Interviewer: An exposed tryptophan sits just before the Cys-Pro-Asp-Cys motif of our target, a thiol-disulfide isomerase/thioredoxin from Paenibacillus. The binder is a nanobody.

Target: MNRIDNQQQFQDEIAQDKYTIMKFDATWCPDCKNLDRFIGDIVSEHKDKSFFAVDSEQFDTLAEKYDVRGIPSLLVFRNGQKLDHLHSKFAKTPTQIREYLNKLAVSSAGK

Starting design: QVQLVESGGGLVQPGGSLRLSCAASGFPFSFDNIYYMGWFRQAPGQGLEAVAAISIETGYTYYADSVKGRFTISRDNSKNTLYLQMNSLRAEDTAVYYCAAAPRGYYGIRRADLYWGQGTLVTVSS

The predicted pose of the binder on its target:
């Protein structure tokens, strides 16, 4: 999963006319480390979407702007707008992530 | 007021061990209101380094590469206390060690939004 390197890249990626998933994380976050063990396979199942990791400590202004109140969190963007937010409480298991993204895959295909 | 009080620091020779404690207290603070706890350290003239952390909900842990296999984070919920067992200490482990807690419902990722203890000094020297 590619990482966001700067604010402009974040803005450019969310502006695309496709679903862009931003995973907010941090280096020292235990649950984020566990998510990293399995998220790669799930991302490969959703090639219709873009996926990026965002370091919430480095990009704390983005985390505040988009109301990231826990990590890991998955935020869904399209055409510059935040469309949905999978809160960290519900972003713990492969099943939770797959079920969430599969619902978006149907919506993304309909654009 | 939420308070975190570290103890257990001191002077130790290389190869030695110390156990740090972090006593948590204060209303509305409880382990039910905190989703991560951890230890950070700051050596003289350096920035804060995350040393170890534990998820209160899942029990998953994080360790910095520099401490893996030597340090163990743990907690005792009955005492509202977080521990750091530090073994095989090295001179480069010399630092002030801080306990930190990430509250639920905050932007609990930013270090400014964590609850912080006042620190306990660990000096590893011959």
């Amino acid at each position: 999963m590619n990482r966001i390197d700067n604010q402009q890249q974040f803005q450019d990626e969310i502006a695309q006319d496709k679903y862009t998933i931003m995973k907010f994380d941090a280096t020292w976050c235990p649950d984020c480390k566990n998510l990293d063990r399995f998220i790669g396979d799930i991302v490969s199942e959703h090639k219709d979407k873009s996926f990026f990791a965002v370091d919430s400590e480095q990009f704390d202004t983005l985390a505040e702007k988009y109301d990231v109140r826990g990590i890991p969190s998955l935020l869904v963007f399209r055409n510059g707008q935040k469309l949905d937010h999978l809160h960290s409480k519900f972003a713990k298991t492969p099943t939770q992530i797959r079920e969430y993204l599969n619902k978006l895959a149907v919506s993304s295909a309909g654009k | 007021q939420v308070q975190l009080v570290e103890s257990g620091g001191g002077l130790v020779q290389p190869g030695g061990s110390l156990r740090l404690s972090c006593a948590a207290s204060g209303f509305p603070f409880s382990f039910d209101n905190i989703y991560y706890m951890g230890w950070f350290r700051q050596a003289p003239g350096q920035g804060l380094e995350a040393v170890a952390a534990i998820s209160i909900e899942t029990g998953y842990t994080y360790y910095a590469d520099s401490v893996k296999g030597r340090f163990t984070i743990s907690r005792d919920n009955s005492k509202n206390t977080l521990y750091l067992q530090m073994n095989s200490l090295r001179a480069e482990d010399t630092a002030v060690y801080y306990c930190a807690a990430a509250p639920r419902g905050y932007y609990g990722i930013r270090r400014a939004d964590l609850y912080w203890g006042q620190g306990t000094l660990v000096t590893v020297s011959s």

How does it meet that tryptophan?

Designer: Numbering each chain sequentially, with no antibody scheme, that is target Trp28, and binder Tyr36, Phe40, Ala50 and Tyr62 gather around it. Nearby, target Asp31 takes hydrogen bonds from binder Tyr36, Ser55 and Thr58, while CDR3 reaches target Glu57, Glu64 and Arg69. Every structure and outcome here comes from computation, with no experimental measurement behind it.

Interviewer: Each step mutates the working design, the best binder so far, and is compared with it. What does Thr61Tyr + Tyr107Ile do?

Designer: Predicted affinity falls. In CDR3, Tyr107 lies against target Glu64, Asp67 and Arg69, whereas isoleucine keeps only Arg69. Binder position 61 merely grazes target Pro30 either way, so losing the broad ring is the likelier cause.

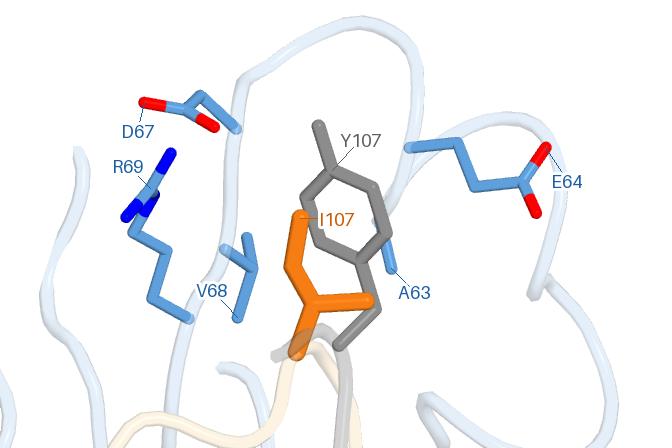
Tyr107Ile near target Glu64, Asp67 and Arg69, with the old side chain gray, the new one orange and target residues blue. Here and below, any dashes link polar atoms that lie close in one sampled model; a bond that most other predictions lack is treated as absent in the text.

Interviewer: And Ala53Leu + Ile54Glu, in CDR2?

Designer: It comes out far behind in the prediction. Leucine adds target Trp28 to alanine's contact with Pro30, and binder position 54 stays peripheral. The contacts don't explain the drop, though crowding or a poorly placed charge might.

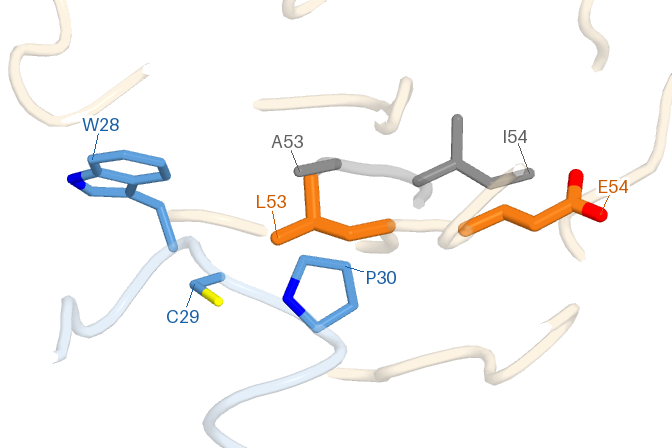
Ala53Leu + Ile54Glu beside target Trp28, Cys29 and Pro30.

Interviewer: What about Thr58Asn + Gly108Lys?

Designer: Predicted affinity decreases sharply. Binder Asn58 keeps threonine's hydrogen bond to target Asp31 but not its close fit, and Lys108 only brushes target Arg69. Binder Tyr36 also loses its bond to the target Ile71 backbone, and binder Arg110 its salt bridge with target Glu64, suggesting a wider disturbance.

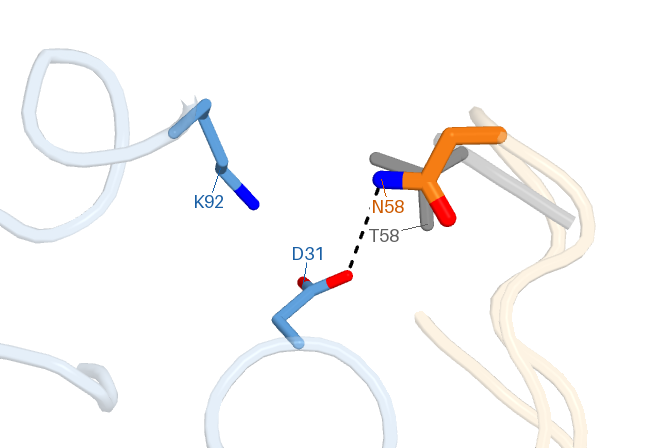
Thr58Asn with target Asp31 and Lys92.

Interviewer: How does Tyr60Asn + Tyr106Ser fare?

Designer: Predicted affinity rises, and this becomes the working design. In CDR2, Asn60 keeps the tyrosine's contacts with target Pro30 and Asn34 and adds a hydrogen bond to Asp31. Binder position 106 stays marginal. An amide donor suits a carboxylate, which may explain the gain, though neither mutation is isolated.

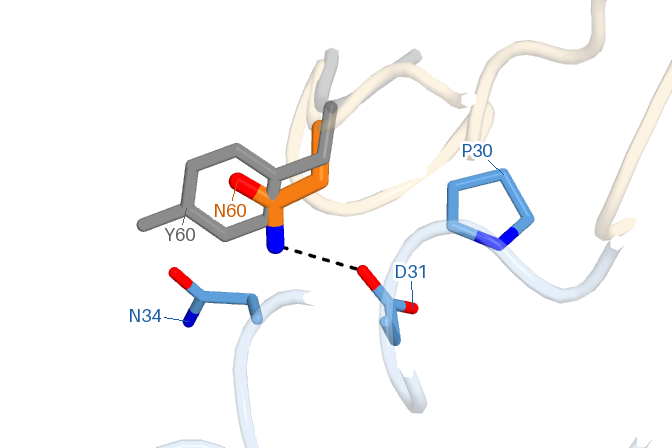
Tyr60Asn beside target Pro30, Asp31 and Asn34.

Interviewer: What happens with Asn60Tyr + Gly108Ser?

Designer: That is expected to be a weaker binder. The restored tyrosine hydrogen-bonds to target Asn34 in place of Asp31, consistent with the Asp31 bond being useful. But binder Gly108's backbone bond to target Val68 also disappears, so either mutation could be responsible.

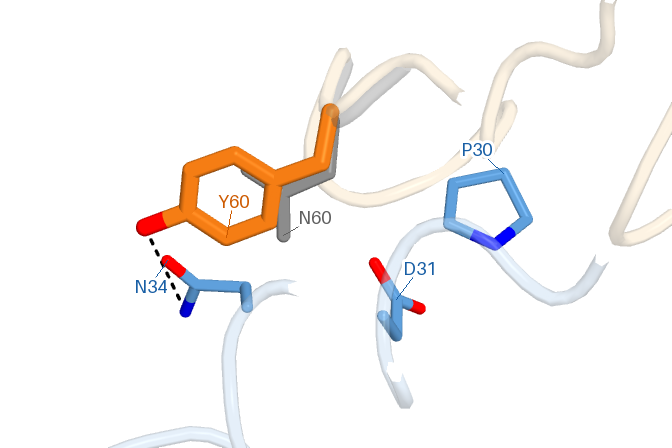
Asn60Tyr with target Pro30, Asp31 and Asn34.

Interviewer: And Gly105Ala + Ile109Glu, in CDR3?

Designer: The pair is predicted to destabilize the complex. Alanine preserves the backbone bond to target Arg69. Binder Ile109 touches target Trp28 and Ile71, while glutamate keeps only Ile71; a charge probably suits that greasy patch poorly.

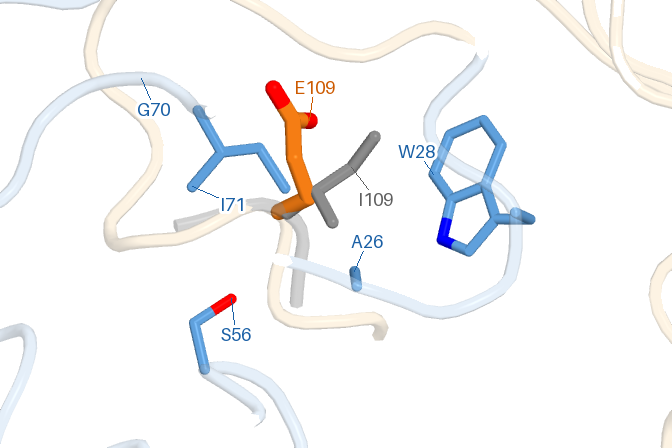
Ile109Glu near target Trp28 and Ile71.

Interviewer: What of Tyr35Phe + Ser55Lys?

Designer: Predicted affinity falls steeply. Beforehand, binder Tyr35 rests on target Gly70 and binder Ser55 bonds to target Asp31. Afterwards the nanobody cannot be placed reliably, so its contacts are unknown. Lysine may be too long for serine's spot despite its complementary charge.

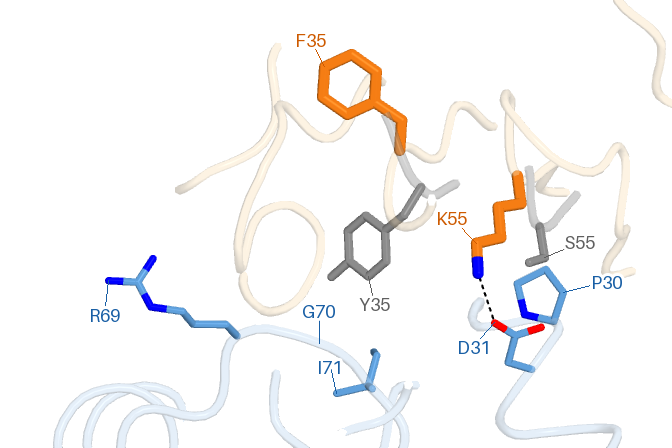
Tyr35Phe + Ser55Lys with target Pro30, Asp31 and Gly70.

Interviewer: How about Thr61Met + Tyr62Leu?

Designer: It comes out behind in the prediction. Binder position 61 stays on the fringe, and Leu62 meets target Trp28, Pro30 and Lys33 just as tyrosine does. The partners give no explanation, although a flat ring may cover them better.

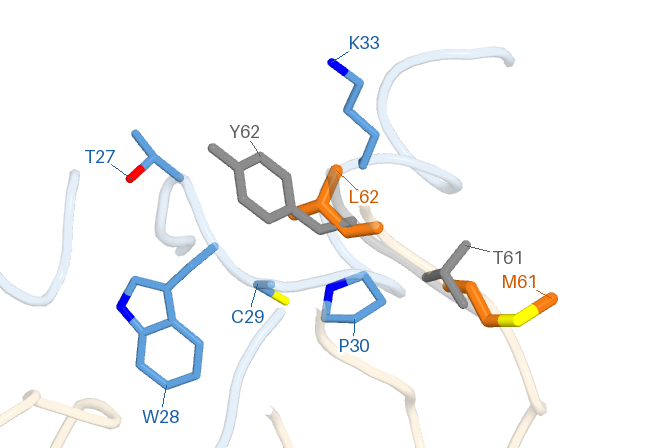
Thr61Met + Tyr62Leu beside target Trp28, Pro30 and Lys33.

Interviewer: And Ile54Pro + Gly105Ala?

Designer: A much weaker binder is expected. Ala105 loses the backbone bond to target Arg69, and binder Tyr36 gains target Trp28 but gives up Cys29, Pro30 and its bond to Asp31. Binder position 54 hardly meets the target, so proline may act by distorting CDR2.

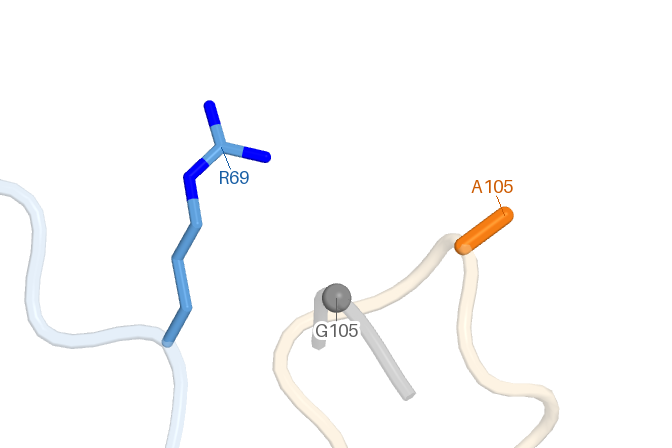
Gly105Ala near target Arg69.

Interviewer: What does Ser30Asp + Tyr35Glu do, in CDR1?

Designer: Predicted affinity increases, and both mutations carry forward. Where Tyr35 leans on target Gly70, Glu35 forms a salt bridge with target Lys92 and a hydrogen bond to Ser88. Binder position 30 has no lasting contact either way, so the new charge pairing is the plausible, though unisolated, explanation.

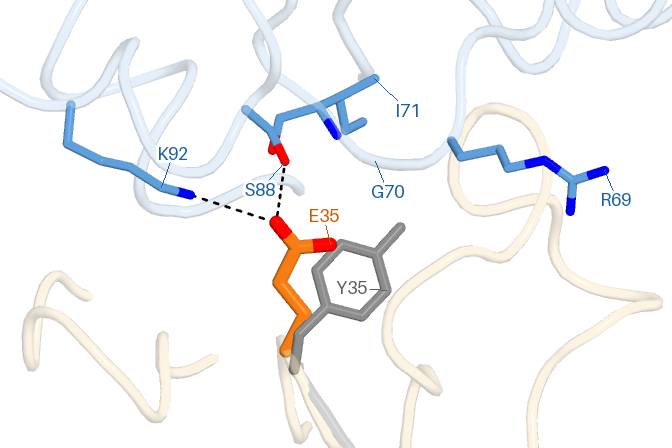
Tyr35Glu with target Gly70, Ser88 and Lys92.

Interviewer: What comes of Phe31Pro + Ala102Ile?

Designer: Predicted affinity is about unchanged, so the working design stays. Binder position 31 remains off the interface, while Ile102 in CDR3 settles against target Trp28, which alanine scarcely reaches. Binder Asp32 gains a salt bridge with target Lys89, but binder Leu114 leaves the tryptophan; gains and losses may cancel.

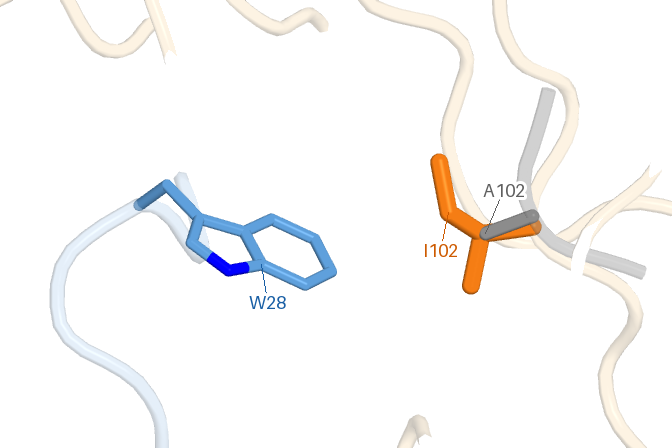
Ala102Ile beside target Trp28.

Interviewer: And Ala102Ile + Gly108Ser?

Designer: This step is predicted to stabilize the complex, and both mutations join the working design. Ile102 again reaches target Trp28. Ser108 trades glycine's backbone bonds with target Ser56 and Val68 for a hydrogen bond to Glu57, and binder Tyr107 moves from target Glu64 toward Ser56 and Asp60. Neither mutation comes with a gain in its earlier pairing, so the benefit may depend on context.

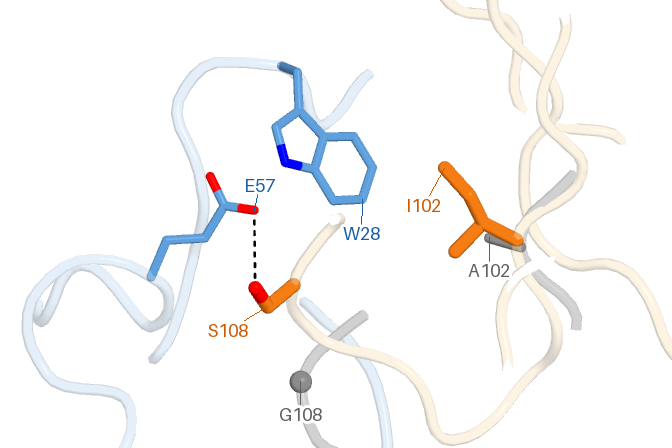
Ala102Ile + Gly108Ser with target Trp28 and Glu57, the old binder laid onto the new pose.

Interviewer: How does Phe31Pro + Asn33Thr fare?

Designer: It comes out roughly level in the prediction and is not kept. Neither CDR1 position holds onto the target before or after. Binder Arg104 gains a hydrogen bond to target Ser88, without evident benefit.

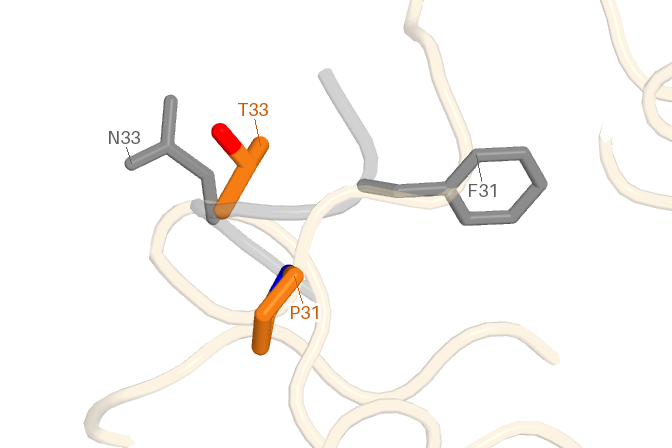
Phe31Pro + Asn33Thr, the old binder laid onto the new pose, with no target residue close enough to draw.

Interviewer: What about Asn33Thr + Ile56Val?

Designer: Predicted affinity decreases. Neither position engages the target, so the effect is presumably indirect. Binder Tyr107 comes away from target Ser56, Asp60 and Ala63, which may outweigh the hydrogen bonds that appear elsewhere.

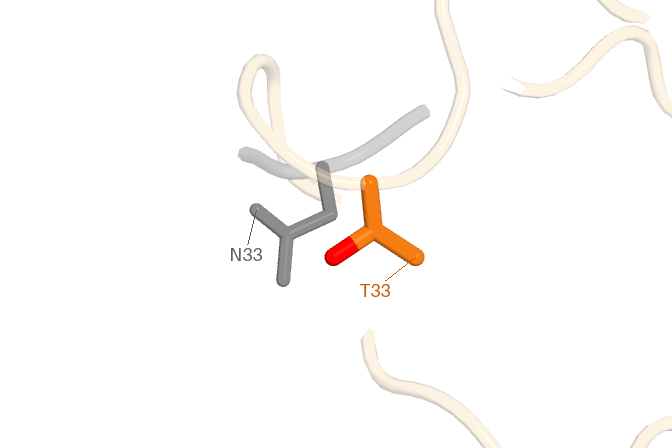
Asn33Thr, with no target residue near enough to show.

Interviewer: And Ser55Trp + Thr58Ile?

Designer: That is predicted to destabilize the complex severely. The nanobody sits differently: Trp55 still hydrogen-bonds to target Asp31, but Ile58 loses threonine's hold on target Asp31 and Lys92. Small hydroxyl side chains seem to fit around this carboxylate better than bulky ones.

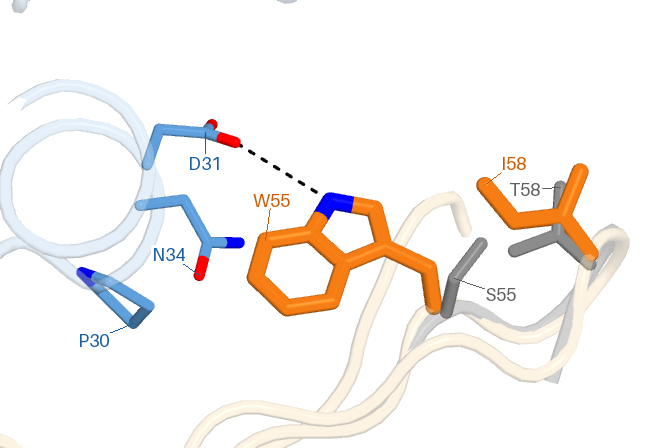
Ser55Trp + Thr58Ile near target Pro30, Asp31 and Asn34, the old binder laid onto the new pose.

Interviewer: What happens with Tyr36Leu + Ser106Asn?

Designer: Predicted affinity falls a long way. In CDR1, Tyr36 spans target Trp28 through Asp31 and hydrogen-bonds to Asp31, Lys92 and the Ile71 backbone. Leucine, with no hydroxyl, keeps only Trp28 and Pro30, and the pose shifts. Binder position 106 stays marginal, so suspicion rests on the lost tyrosine.

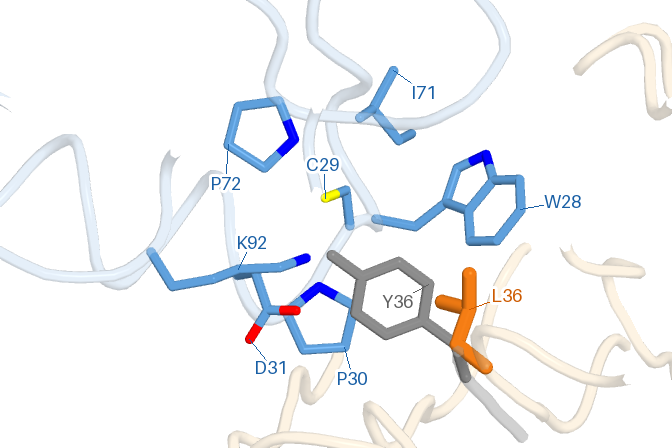
Tyr36Leu with target Trp28, Pro30, Asp31, Ile71 and Lys92.

Interviewer: And Tyr36Thr + Asn60Arg?

Designer: It lands far behind in the prediction. Thr36 only skims target Trp28 and Pro30. Arg60 replaces asparagine's hydrogen bond to target Asp31 with a salt bridge and bonds to Asn34, but that apparently cannot make up for the tyrosine.

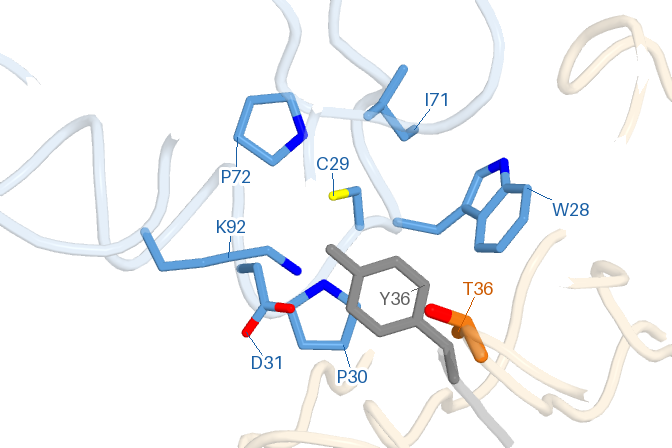
Tyr36Thr near target Trp28, Pro30 and Asp31.

Interviewer: What of Tyr36Met + Ile102Leu?

Designer: It is expected to be a weaker binder. Met36 lies against target Trp28, Cys29 and Ile71 without tyrosine's hydrogen bonds, and binder Leu102 loses the tryptophan. The pose moves, and binder Glu35 parts from target Ser88 and Lys92. Methionine's reach may explain why this drop is smaller than with leucine or threonine at 36.

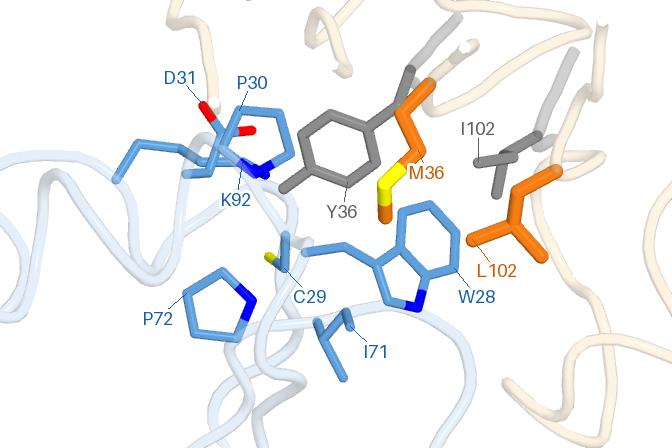
Tyr36Met + Ile102Leu beside target Trp28, Cys29 and Ile71.

Interviewer: How about Tyr36Ala + Tyr107His?

Designer: Predicted affinity decreases greatly. Ala36 retains none of tyrosine's contacts. In a shifted pose, His107 meets target Arg69 instead of Ser56, Asp60, Ala63 and Val68, and binder Ser108 and Ile109 lose their bonds to target Glu57. Both mutations probably contribute.

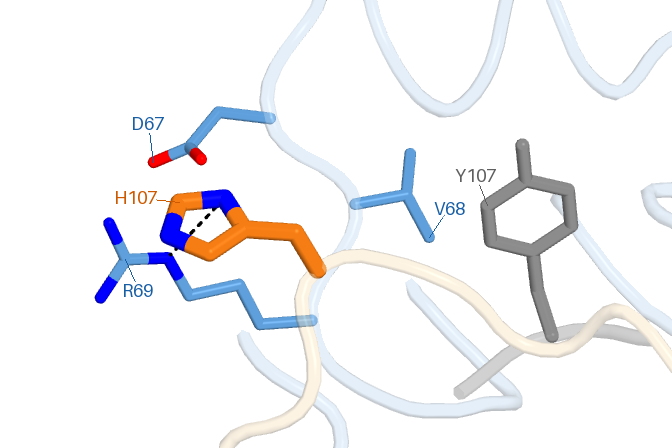
Tyr107His near target Asp67, Val68 and Arg69, the old binder laid onto the new pose.

Interviewer: Which design is best overall?

Designer: The one carrying Ser30Asp + Tyr35Glu + Tyr60Asn + Ala102Ile + Tyr106Ser + Gly108Ser. It comes out far ahead of the start in the prediction, with a confidently modelled interface.

Final design: QVQLVESGGGLVQPGGSLRLSCAASGFPFDFDNIEYMGWFRQAPGQGLEAVAAISIETGNTYYADSVKGRFTISRDNSKNTLYLQMNSLRAEDTAVYYCAAIPRGSYSIRRADLYWGQGTLVTVSS

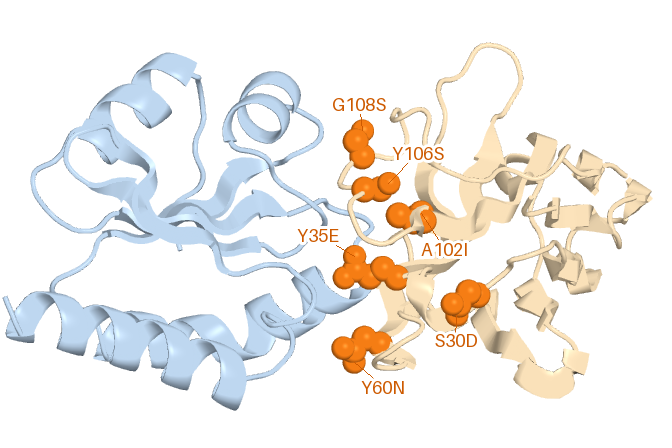
The whole final complex, target pale blue and binder pale orange, with side chains that differ from the start as orange spheres.

Interviewer: So what does this target want from a binder?

Designer: The predictions favor tyrosine at binder position 36, its ring across the cysteine motif and its hydroxyl available for hydrogen bonds. Around target Asp31 they favor compact donors: binder Ser55, Thr58 and Asn60. Target Trp28 and Pro30 suit nonpolar cover from binder Tyr62, Ile102 and Ile109, with small alanines at 50 and 53. Binder Glu35 supplies an acid for target Lys92, while in CDR3 the Tyr107 ring covers target Ser56, Asp60 and Ala63, and binder Ser108 bonds to target Glu57.

Because the mutations come in pairs, individual roles remain inferences. Still, the predictions disfavor replacing the binder's tyrosines at 36, 62 or 107, adding bulk at 53 or 55, giving up threonine at 58, and putting glutamate or proline at 54 or an acid at 109.